# Shaping a nanobody for a PRC-barrel protein

The target is a PRC-barrel domain-containing protein from Hyphomicrobiales. The site spans helix, strand and loop residues, mixing hydrophobic side chains with several aspartates and an arginine.

Target sequence: MTAFTTKTFHVALLSAGLFAGTAFAQTAGLVDVDDSVMVPPFNVTVDDLDDMDVYDAAGTEIGEIEEVVGTDANTPTAFVVDFDGEGYGDEERVIGLENFAMDGARMTLSLDAAGVATMPMDD

Starting binder, a 117-residue nanobody (VHH): QLQLVESGGGLVQAGGSLRLSCTASGSATAWGWFRQGPGKEREFVAVIFIRTGSTYYVDSVKGRFTISRDNAKNTLYLQMNSLKSEDTAVYYCAAWRGEGGVVSDYWGKGTRVTVSS

Folding the sequences together gives this model.
């Protein structure tokens, strides 16, 4: 794992949820999930997932899980992924759990770089 | 260097059971099994995280395979029940160990499982 400086765009986070007439999921209000909580569909704990390396579909390491976040301390919904800058940027992004599959003690992300660029940044 | 040695492979009839073992020369944070069938890419089978005891399985083996570890013997197991011809593969023991802020993966040389119909 290469160490990269994470950048956060506070302005982008604040503007994400302002579309009238549709319930709009926002990253504002997401909190860290407790380390002992089991995370479906993987059914391992937050503690097992923290710092786990993330790979793309081609098998290239692209970052790591920095945090497991959710709607409260017991309800995981997403990973905060710290990307290492190899075409995926060097930002932290909030990406829903449905975009990941566990491969041993490593995660595979199903989104490509364009998909990642659409995900909310974490501050 | 972490050394991993698998054993317990063999020929078994469909519907049967087999237990694979993997002995290790040291510690790791997680242990797992992968397999490679004839003409196929290696695929993940199961993982166990040592500190928590959490386990995770690929969908095709859920309910049939059980990963476990005997800490006293430093041995990883894969209990395989209700075997199918699709389970025919070379099975590899794997380990993930943190060394100076980097997680490295280690592999055994494999043990062959053949499921006959």
């Amino acid at each position: 794992m290469t160490a990269f400086t994470t950048k956060t765009f506070h302005v982008a986070l604040l503007s994400a949820g302002l579309f009238a007439g549709t319930a709009f999921a926002q990253t504002a209000g997401l909190v860290d999930v407790d380390d002992s909580v089991m995370v479906p569909p993987f059914n391992v704990t937050v503690d097992d997932l923290d710092d786990m390396d993330v790979y793309d579909a081609a098998g290239t390491e692209i970052g790591e899980i920095e945090e497991v976040v959710g709607t409260d301390a017991n309800t995981p919904t997403a990973f905060v992924v710290d990307f290492d800058g190899e075409g995926y940027g060097d930002e932290e992004r909030v990406i829903g759990l449905e975009n990941f599959a566990m491969d041993g003690a490593r995660m595979t992300l199903s989104l490509d770089a364009a998909g990642v660029a659409t995900m909310p940044m974490d501050d | 260097q972490l050394q991993l040695v698998e054993s317990g492979g063999g020929l078994v009839q469909a519907g049967g059971s087999l237990r694979l073992s993997c002995t290790a020369s040291g510690s790791a944070t997680a242990w797992g099994w992968f397999r490679q069938g004839p003409g196929k890419e290696r695929e993940f089978v199961a993982v166990i995280f040592i500190r928590t005891g959490s386990t995770y399985y690929v969908d095709s083996v859920k309910g049939r395979f059980t990963i476990s570890r005997d800490n006293a013997k430093n041995t990883l197991y894969l209990q395989m029940n209700s075997l199918k011809s699709e389970d025919t593969a070379v099975y590899y023991c794997a380990a993930w160990r943190g060394e100076g802020g980097v997680v490295s993966d280690y592999w055994g040389k494999g043990t062959r499982v053949t499921v006959s119909s």

All structures and outcomes here come from computation, not from experiment. Numbering runs sequentially along each chain and follows no antibody scheme. Target residues are always labelled as such, and all others belong to the binder. Each variant is built on the current lead, the best design so far, and compared with it.

## The framework face and CDR2

Problem: Should you expect V47A+S54G to boost binding?

Solution: No, expect a steep decline. In the starting design, V47 rests against target G104, while S54 lies against target V44 and hydrogen-bonds to target D48. Both side chains shrink, and the variant has no reliable modelled pose. Lost packing or the missing hydroxyl could be responsible.

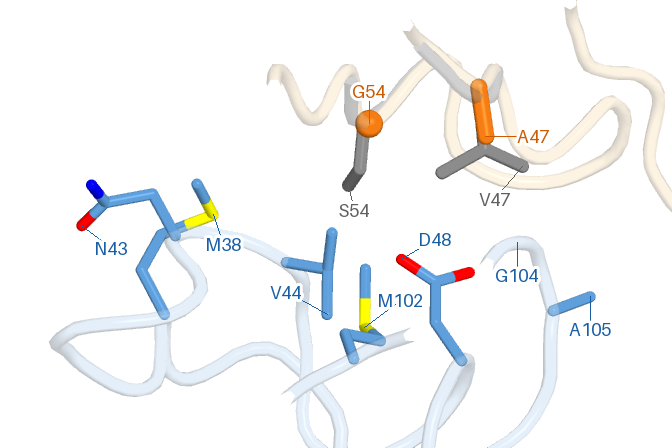
V47A+S54G is overlaid on the earlier pose, with old side chains gray, new ones orange and target residues, including V44, D48 and G104, blue. Only one of the repeated predictions is pictured each time, with dashes for its possible hydrogen bonds; a bond that most other predictions lack is treated as absent in the text.

Problem: Where does the F49N variant land relative to the current lead?

Solution: Far below it, by prediction. F49 nestles among target V44, D48, M52 and A105, and with asparagine the binder cannot be placed with confidence. A small polar amide probably cannot replace a ring on this largely hydrophobic patch.

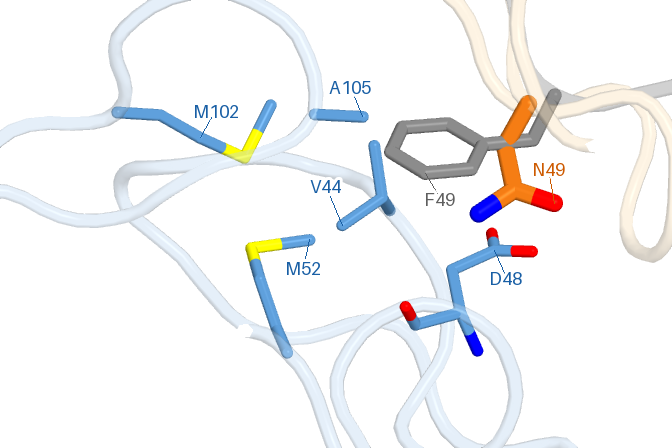
F49N is overlaid on the earlier pose beside target V44, D48, M52 and A105.

Problem: Does Y56L+W96E give better affinity than the current lead has?

Solution: No, much poorer predicted affinity. Y56 leans on target F42 and M102, and W96 covers target G104, A105 and R106. With both rings gone, no dependable pose emerges. Leucine offers less surface and glutamate is costly to bury, so either may contribute.

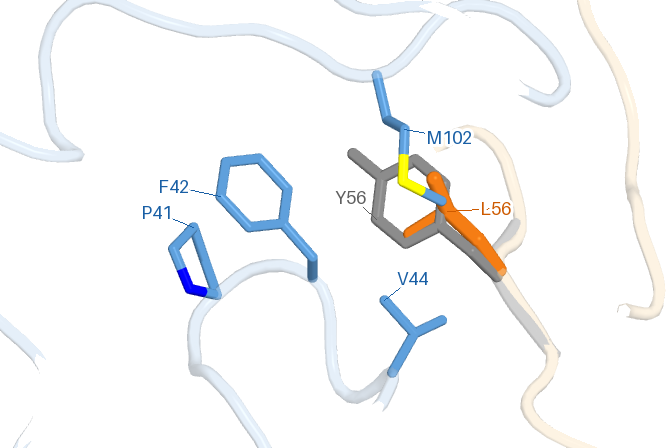
Y56L is overlaid on the earlier pose near target F42 and M102.

## Around the CDR loops

Problem: Is V103T likely to boost binding?

Solution: Yes, a boost is predicted, and T103 is carried forward. V103 makes a backbone hydrogen bond to target R106, whereas T103 only grazes target D53. Threonine keeps valine's branched shape and may suit these polar surroundings better, but the contacts do not explain the gain.

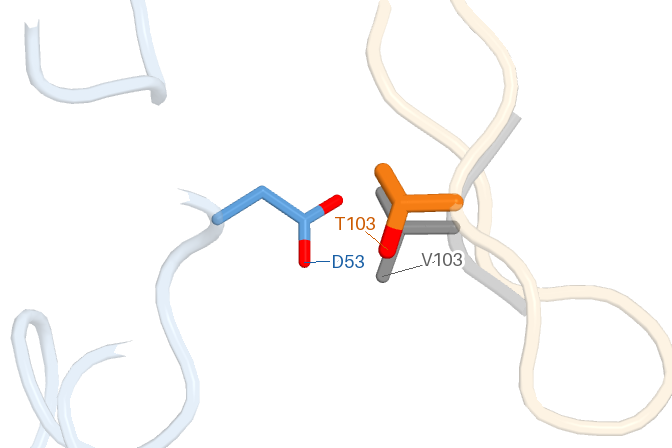
V103T appears beside target D53.

Problem: Where does T29D+G98K land relative to the current lead?

Solution: Above it in predicted binding, so both substitutions stay. Position 29 has no lasting target contact before or after. G98 has none either, but K98 just reaches target D50, D51 and M52. A positive charge plausibly suits this acidic stretch, although neither substitution is tested alone.

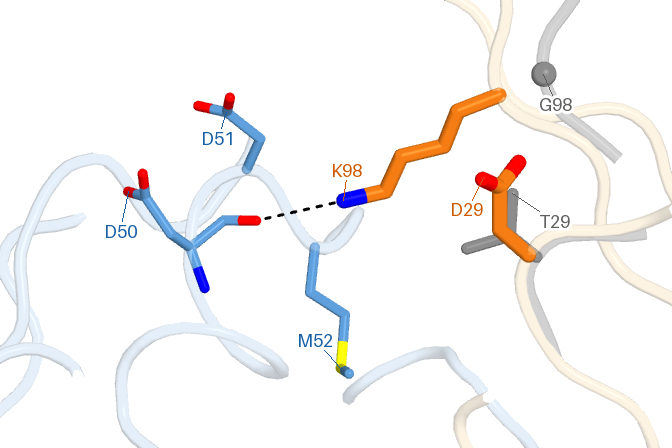
T29D+G98K is shown with target D50, D51 and M52.

Problem: Does T52S+D105E improve on the current lead's affinity?

Solution: Yes, predicted affinity is better, and this variant becomes the current lead. S52 keeps the hydrogen bond to target D48 without threonine's packing there, and the longer E105 keeps the salt bridge to target R106. A backbone hydrogen bond from T103 to target R106, present again in the preceding lead's model, disappears. The retained pairs may sit more comfortably, but no added contact accounts for the gain.

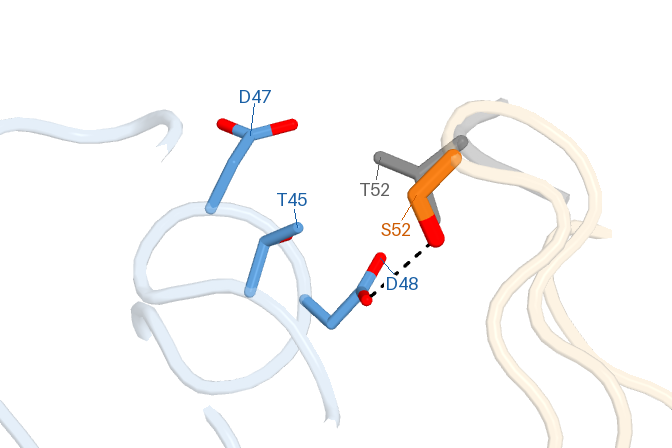
T52S is shown with target T45, D47 and D48.

## CDR2 and the end of CDR3

Problem: Should you expect Y56M to strengthen binding?

Solution: No, expect a large drop. Methionine touches target F42 and M102 just as tyrosine does, so the partners alone do not explain it. A flexible chain may fit them less well than a flat, rigid ring.

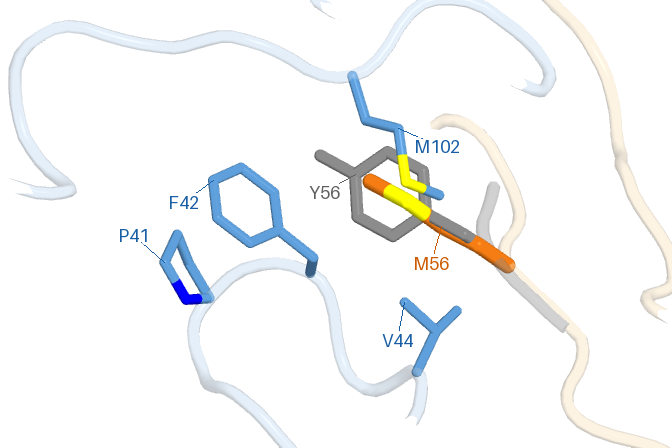
Y56M appears with target P41, F42, V44 and M102.

Problem: Where does S54G+E105K stand against the current lead?

Solution: It is predicted to fall far below. G54 loses the hydrogen bond to target D48 and only skims target V44. K105 loses the salt bridge to target R106, whose charge it now shares, and F34 comes away from target D103. Both substitutions plausibly do harm.

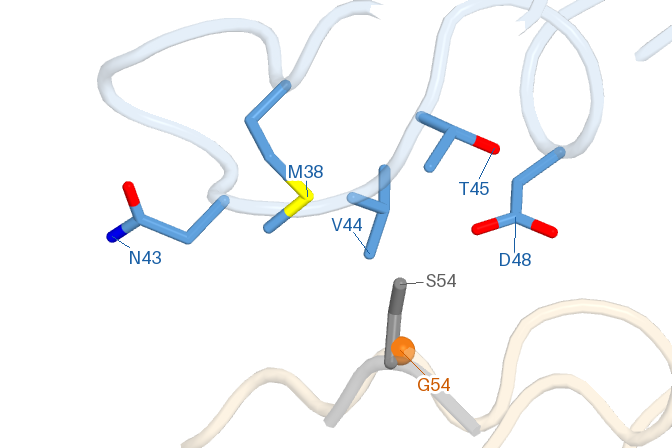
S54G is shown near target N43, V44, T45 and D48.

Problem: Does S52I+E105W give this binder better affinity?

Solution: No, computed affinity is much poorer. The current lead pairs S52 with target D48 and E105 with target R106. The bulky replacements can reproduce neither that hydrogen bond nor that salt bridge, which may be why the variant finds no convincing pose.

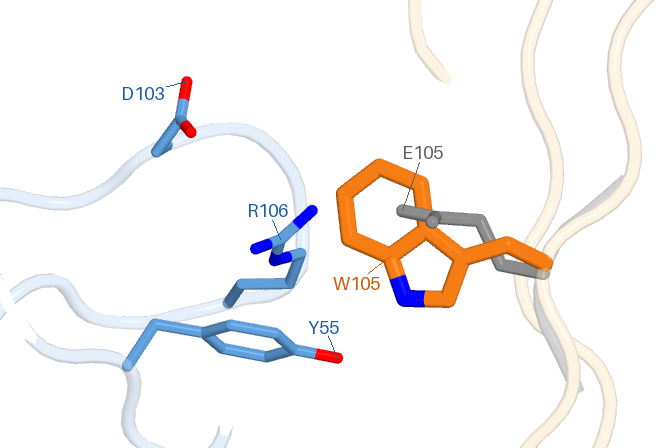
E105W is overlaid on the earlier pose near target Y55, D103 and R106.

Problem: Should you expect a boost from I50V+R51K?

Solution: No, expect little change, and the current lead stays. Neither isoleucine nor valine at position 50 holds a steady target contact, while K51 takes over arginine's salt bridge to target D47.

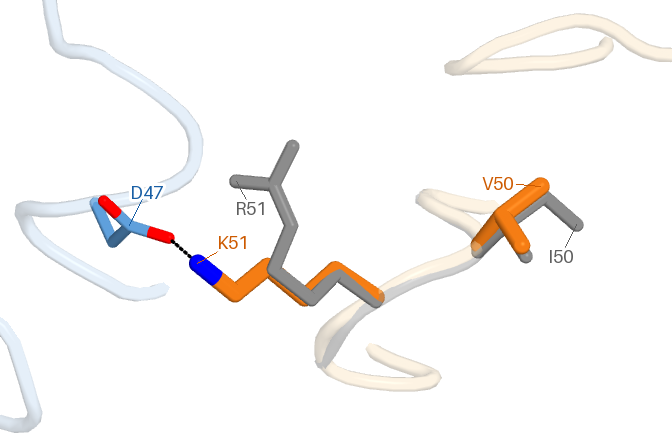
I50V+R51K is shown with target D47.

Problem: Where does R51K alone land relative to the current lead?

Solution: About on par in the prediction, so R51 remains. Lysine again pairs with target D47, suggesting that positive charge matters more here than arginine's particular shape.

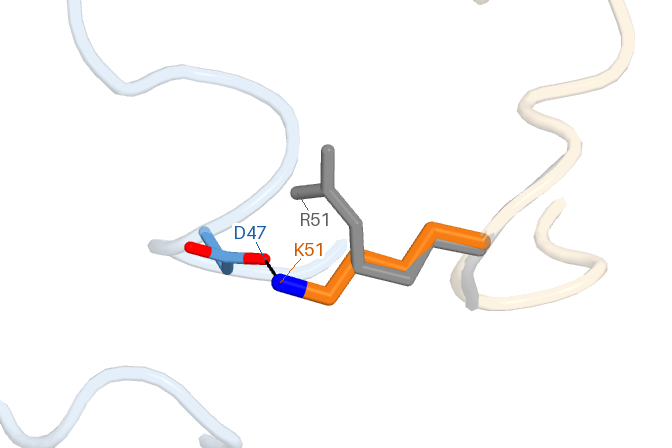
R51K appears beside target D47.

Problem: Does R51L+E105Q give better affinity than the current lead has?

Solution: No, far poorer modelled affinity. L51 loses touch with target D47, and Q105 merely brushes target R106. K98 also loses a hydrogen bond it makes in the current lead to the backbone of target D50. Removing both salt bridges is the likely cause, though their shares cannot be separated.

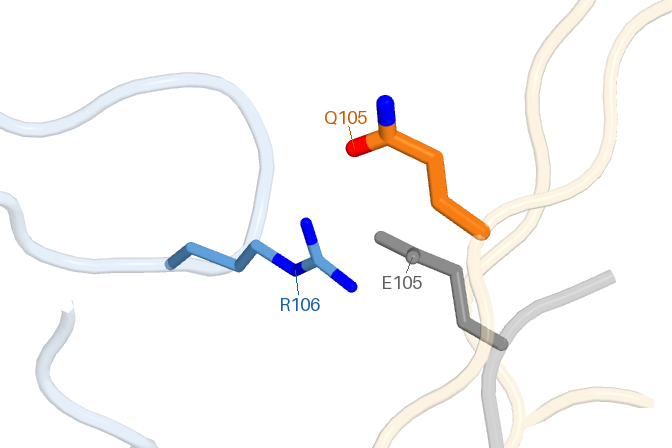
E105Q appears beside target R106.

Problem: Is T55I+Y56W likely to boost binding?

Solution: No, expect a sharp decline. T55 lightly touches target F42, N43 and V44, while I55 has no stable contact. W56 keeps target F42 and M102 and adds target P41, so touching more residues is no guarantee of improvement. The larger ring may fit awkwardly, or isoleucine may disturb its neighbours.

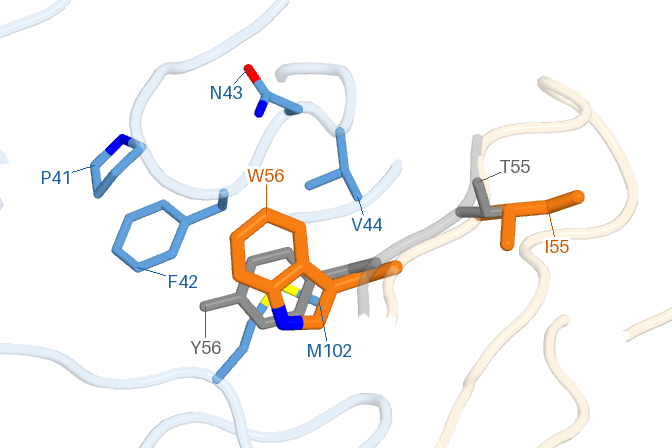
T55I+Y56W is shown with target P41, F42, N43, V44 and M102.

Problem: Where does S52L+E105D land against the current lead?

Solution: Far below it, as computed. L52 trades the hydrogen bond to target D48 for packing against target T45. D105 keeps the salt bridge and lies against target R106, and R51 gains packing with target D47. Since earlier leads also carry D105, suspicion falls mainly on leucine, which brings no hydroxyl to this acidic spot.

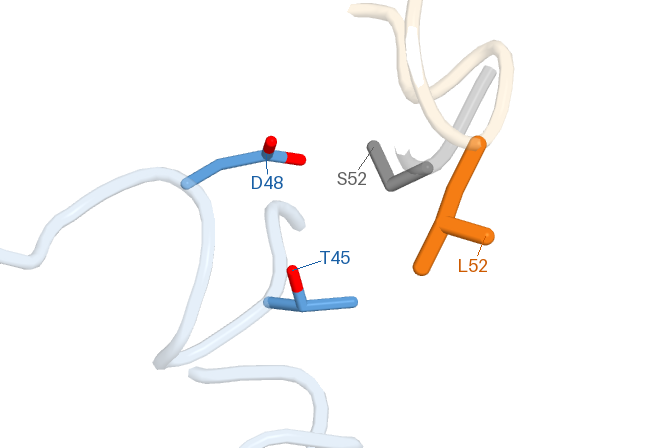
S52L is shown with target T45 and D48.

## The aromatic side chains and their neighbours

Problem: Does Y56I give this binder better affinity?

Solution: No, predicted affinity is poorer. I56 keeps target M102 but exchanges target F42 for target N43 and V44, while T103 gains a hydrogen bond to the backbone of target D51. These additions apparently do not make up for tyrosine's ring.

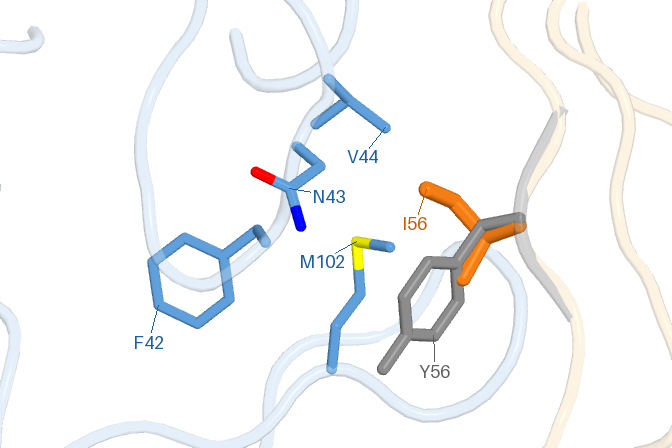
Y56I is shown near target F42, N43, V44 and M102, with the old binder overlaid on the new pose.

Problem: Should you expect F49V+Y56K to boost binding?

Solution: No, expect a heavy loss. In the current lead, F49 contacts target V44, D48, M52, M102 and A105, and Y56 contacts target F42 and M102. The variant has no trustworthy pose. Valine probably leaves a gap, and lysine brings charge to a nonpolar surface.

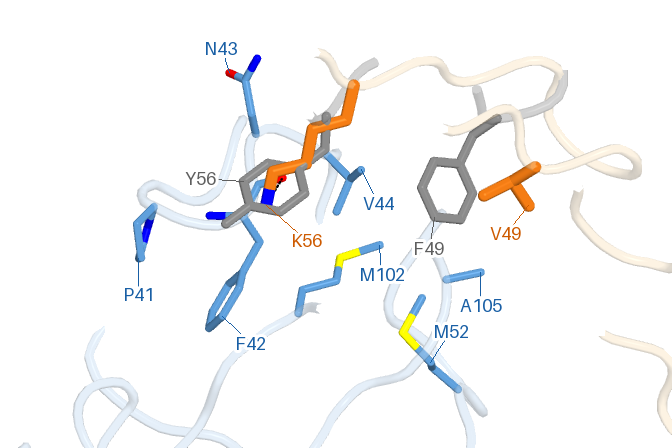
F49V+Y56K appears with target F42, V44, M52, M102 and A105.

Problem: Where does F49V+W96G land relative to the current lead?

Solution: Far below it in predicted binding. The variant removes the F49 ring from the hydrophobic patch and the W96 ring from target G104 and A105, and its placement becomes uncertain. Probably too little packing surface remains.

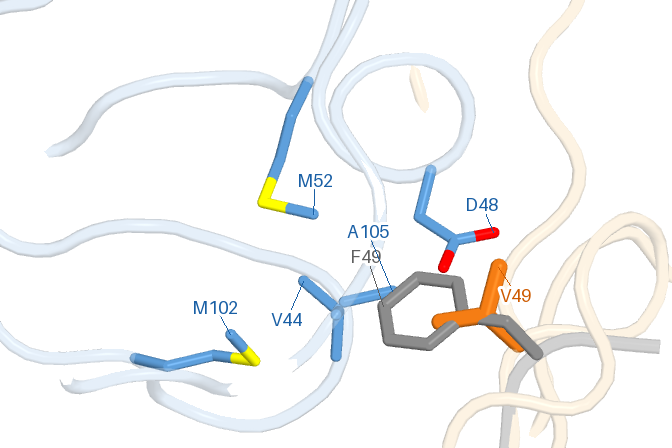
F49V is overlaid on the earlier pose near target V44, M52, M102 and A105.

Problem: Does F49I+S52T improve on the current lead's affinity?

Solution: No, expected affinity is much poorer, and no pose is secure enough to reveal new contacts. T52 hydrogen-bonds to target D48 in earlier leads, which makes F49I the likelier cause. Isoleucine is hydrophobic but may lack the ring's reach across target V44, M52 and M102.

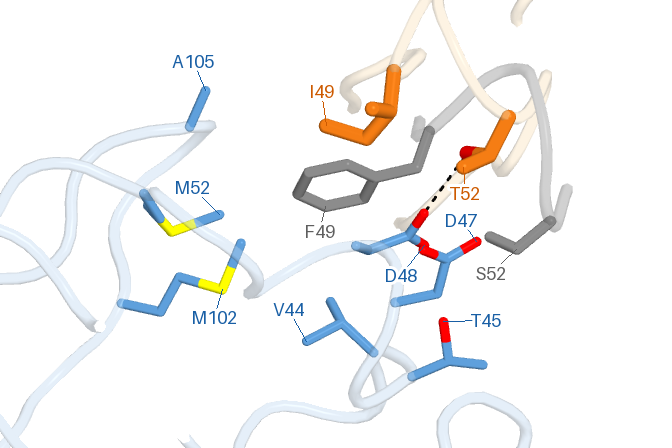
F49I+S52T is shown with target V44, D48, M52 and M102.

Problem: Should you expect W96M+T103K to boost binding?

Solution: No, expect a decline. M96 keeps target A105 but loses target G104. Where T103 only grazes target D53, K103 lies against it, forms salt bridges with target D53 and E64, and hydrogen-bonds to the backbone of target D51. Losing tryptophan may outweigh these gains, or the new charge pairs may yield little after shedding water.

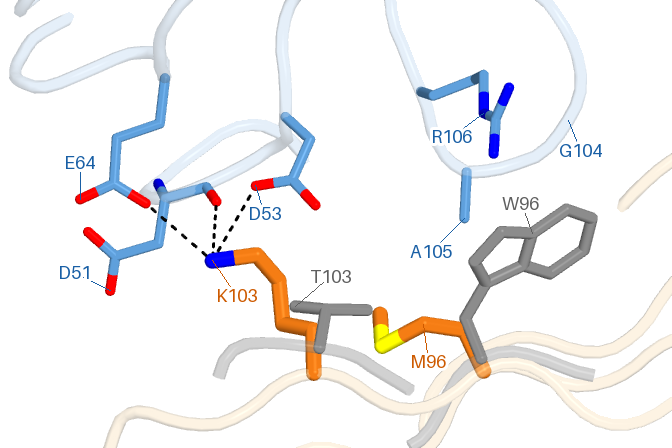
W96M+T103K appears with target D51, D53, E64, G104 and A105.

## The whole interface

The best design overall is T29D+T52S+G98K+V103T+D105E. Its predicted binding is far better than that of the starting design, and its interface is modelled with confidence.

Final sequence: QLQLVESGGGLVQAGGSLRLSCTASGSADAWGWFRQGPGKEREFVAVIFIRSGSTYYVDSVKGRFTISRDNAKNTLYLQMNSLKSEDTAVYYCAAWRKEGGVTSEYWGKGTRVTVSS

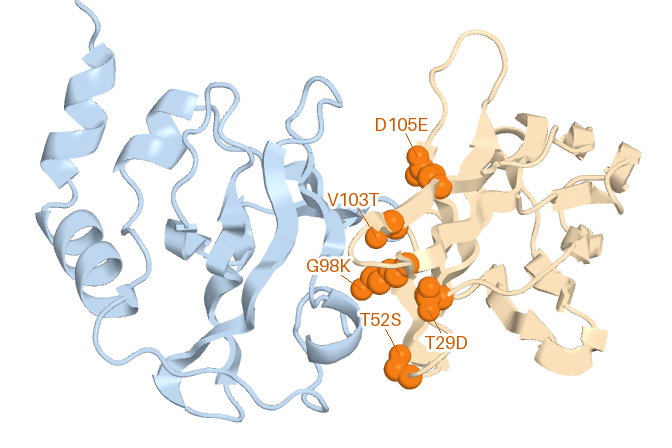
The final complex shows the target in pale blue and the binder in pale orange, with side chains that differ from the start as orange spheres.

The predictions favor an aromatic core: F49 on the patch around target V44 and M52, Y56 against target F42 and M102, and W96 over target G104 and A105. Single substitutions support F49 and Y56, while the case for W96 rests on paired changes. Alongside them, F34 and F44, which are never varied, cover target D103 and G104, and V47 meets target G104.

Around that core, they favor small hydroxyl side chains at 52 and 54 for target D48, arginine or lysine at 51 for target D47, and an acid at 105 for target R106. Threonine is preferred to valine at 103. K98 reaches the backbone of target D50, though its benefit is not separated from that of D29.

The predictions argue against replacing the rings, even with other hydrophobic side chains. With less certainty about individual positions, they also argue against putting bulky nonpolar residues at 52, cutting 54 back to glycine, and neutralizing or reversing the charges that form the salt bridges.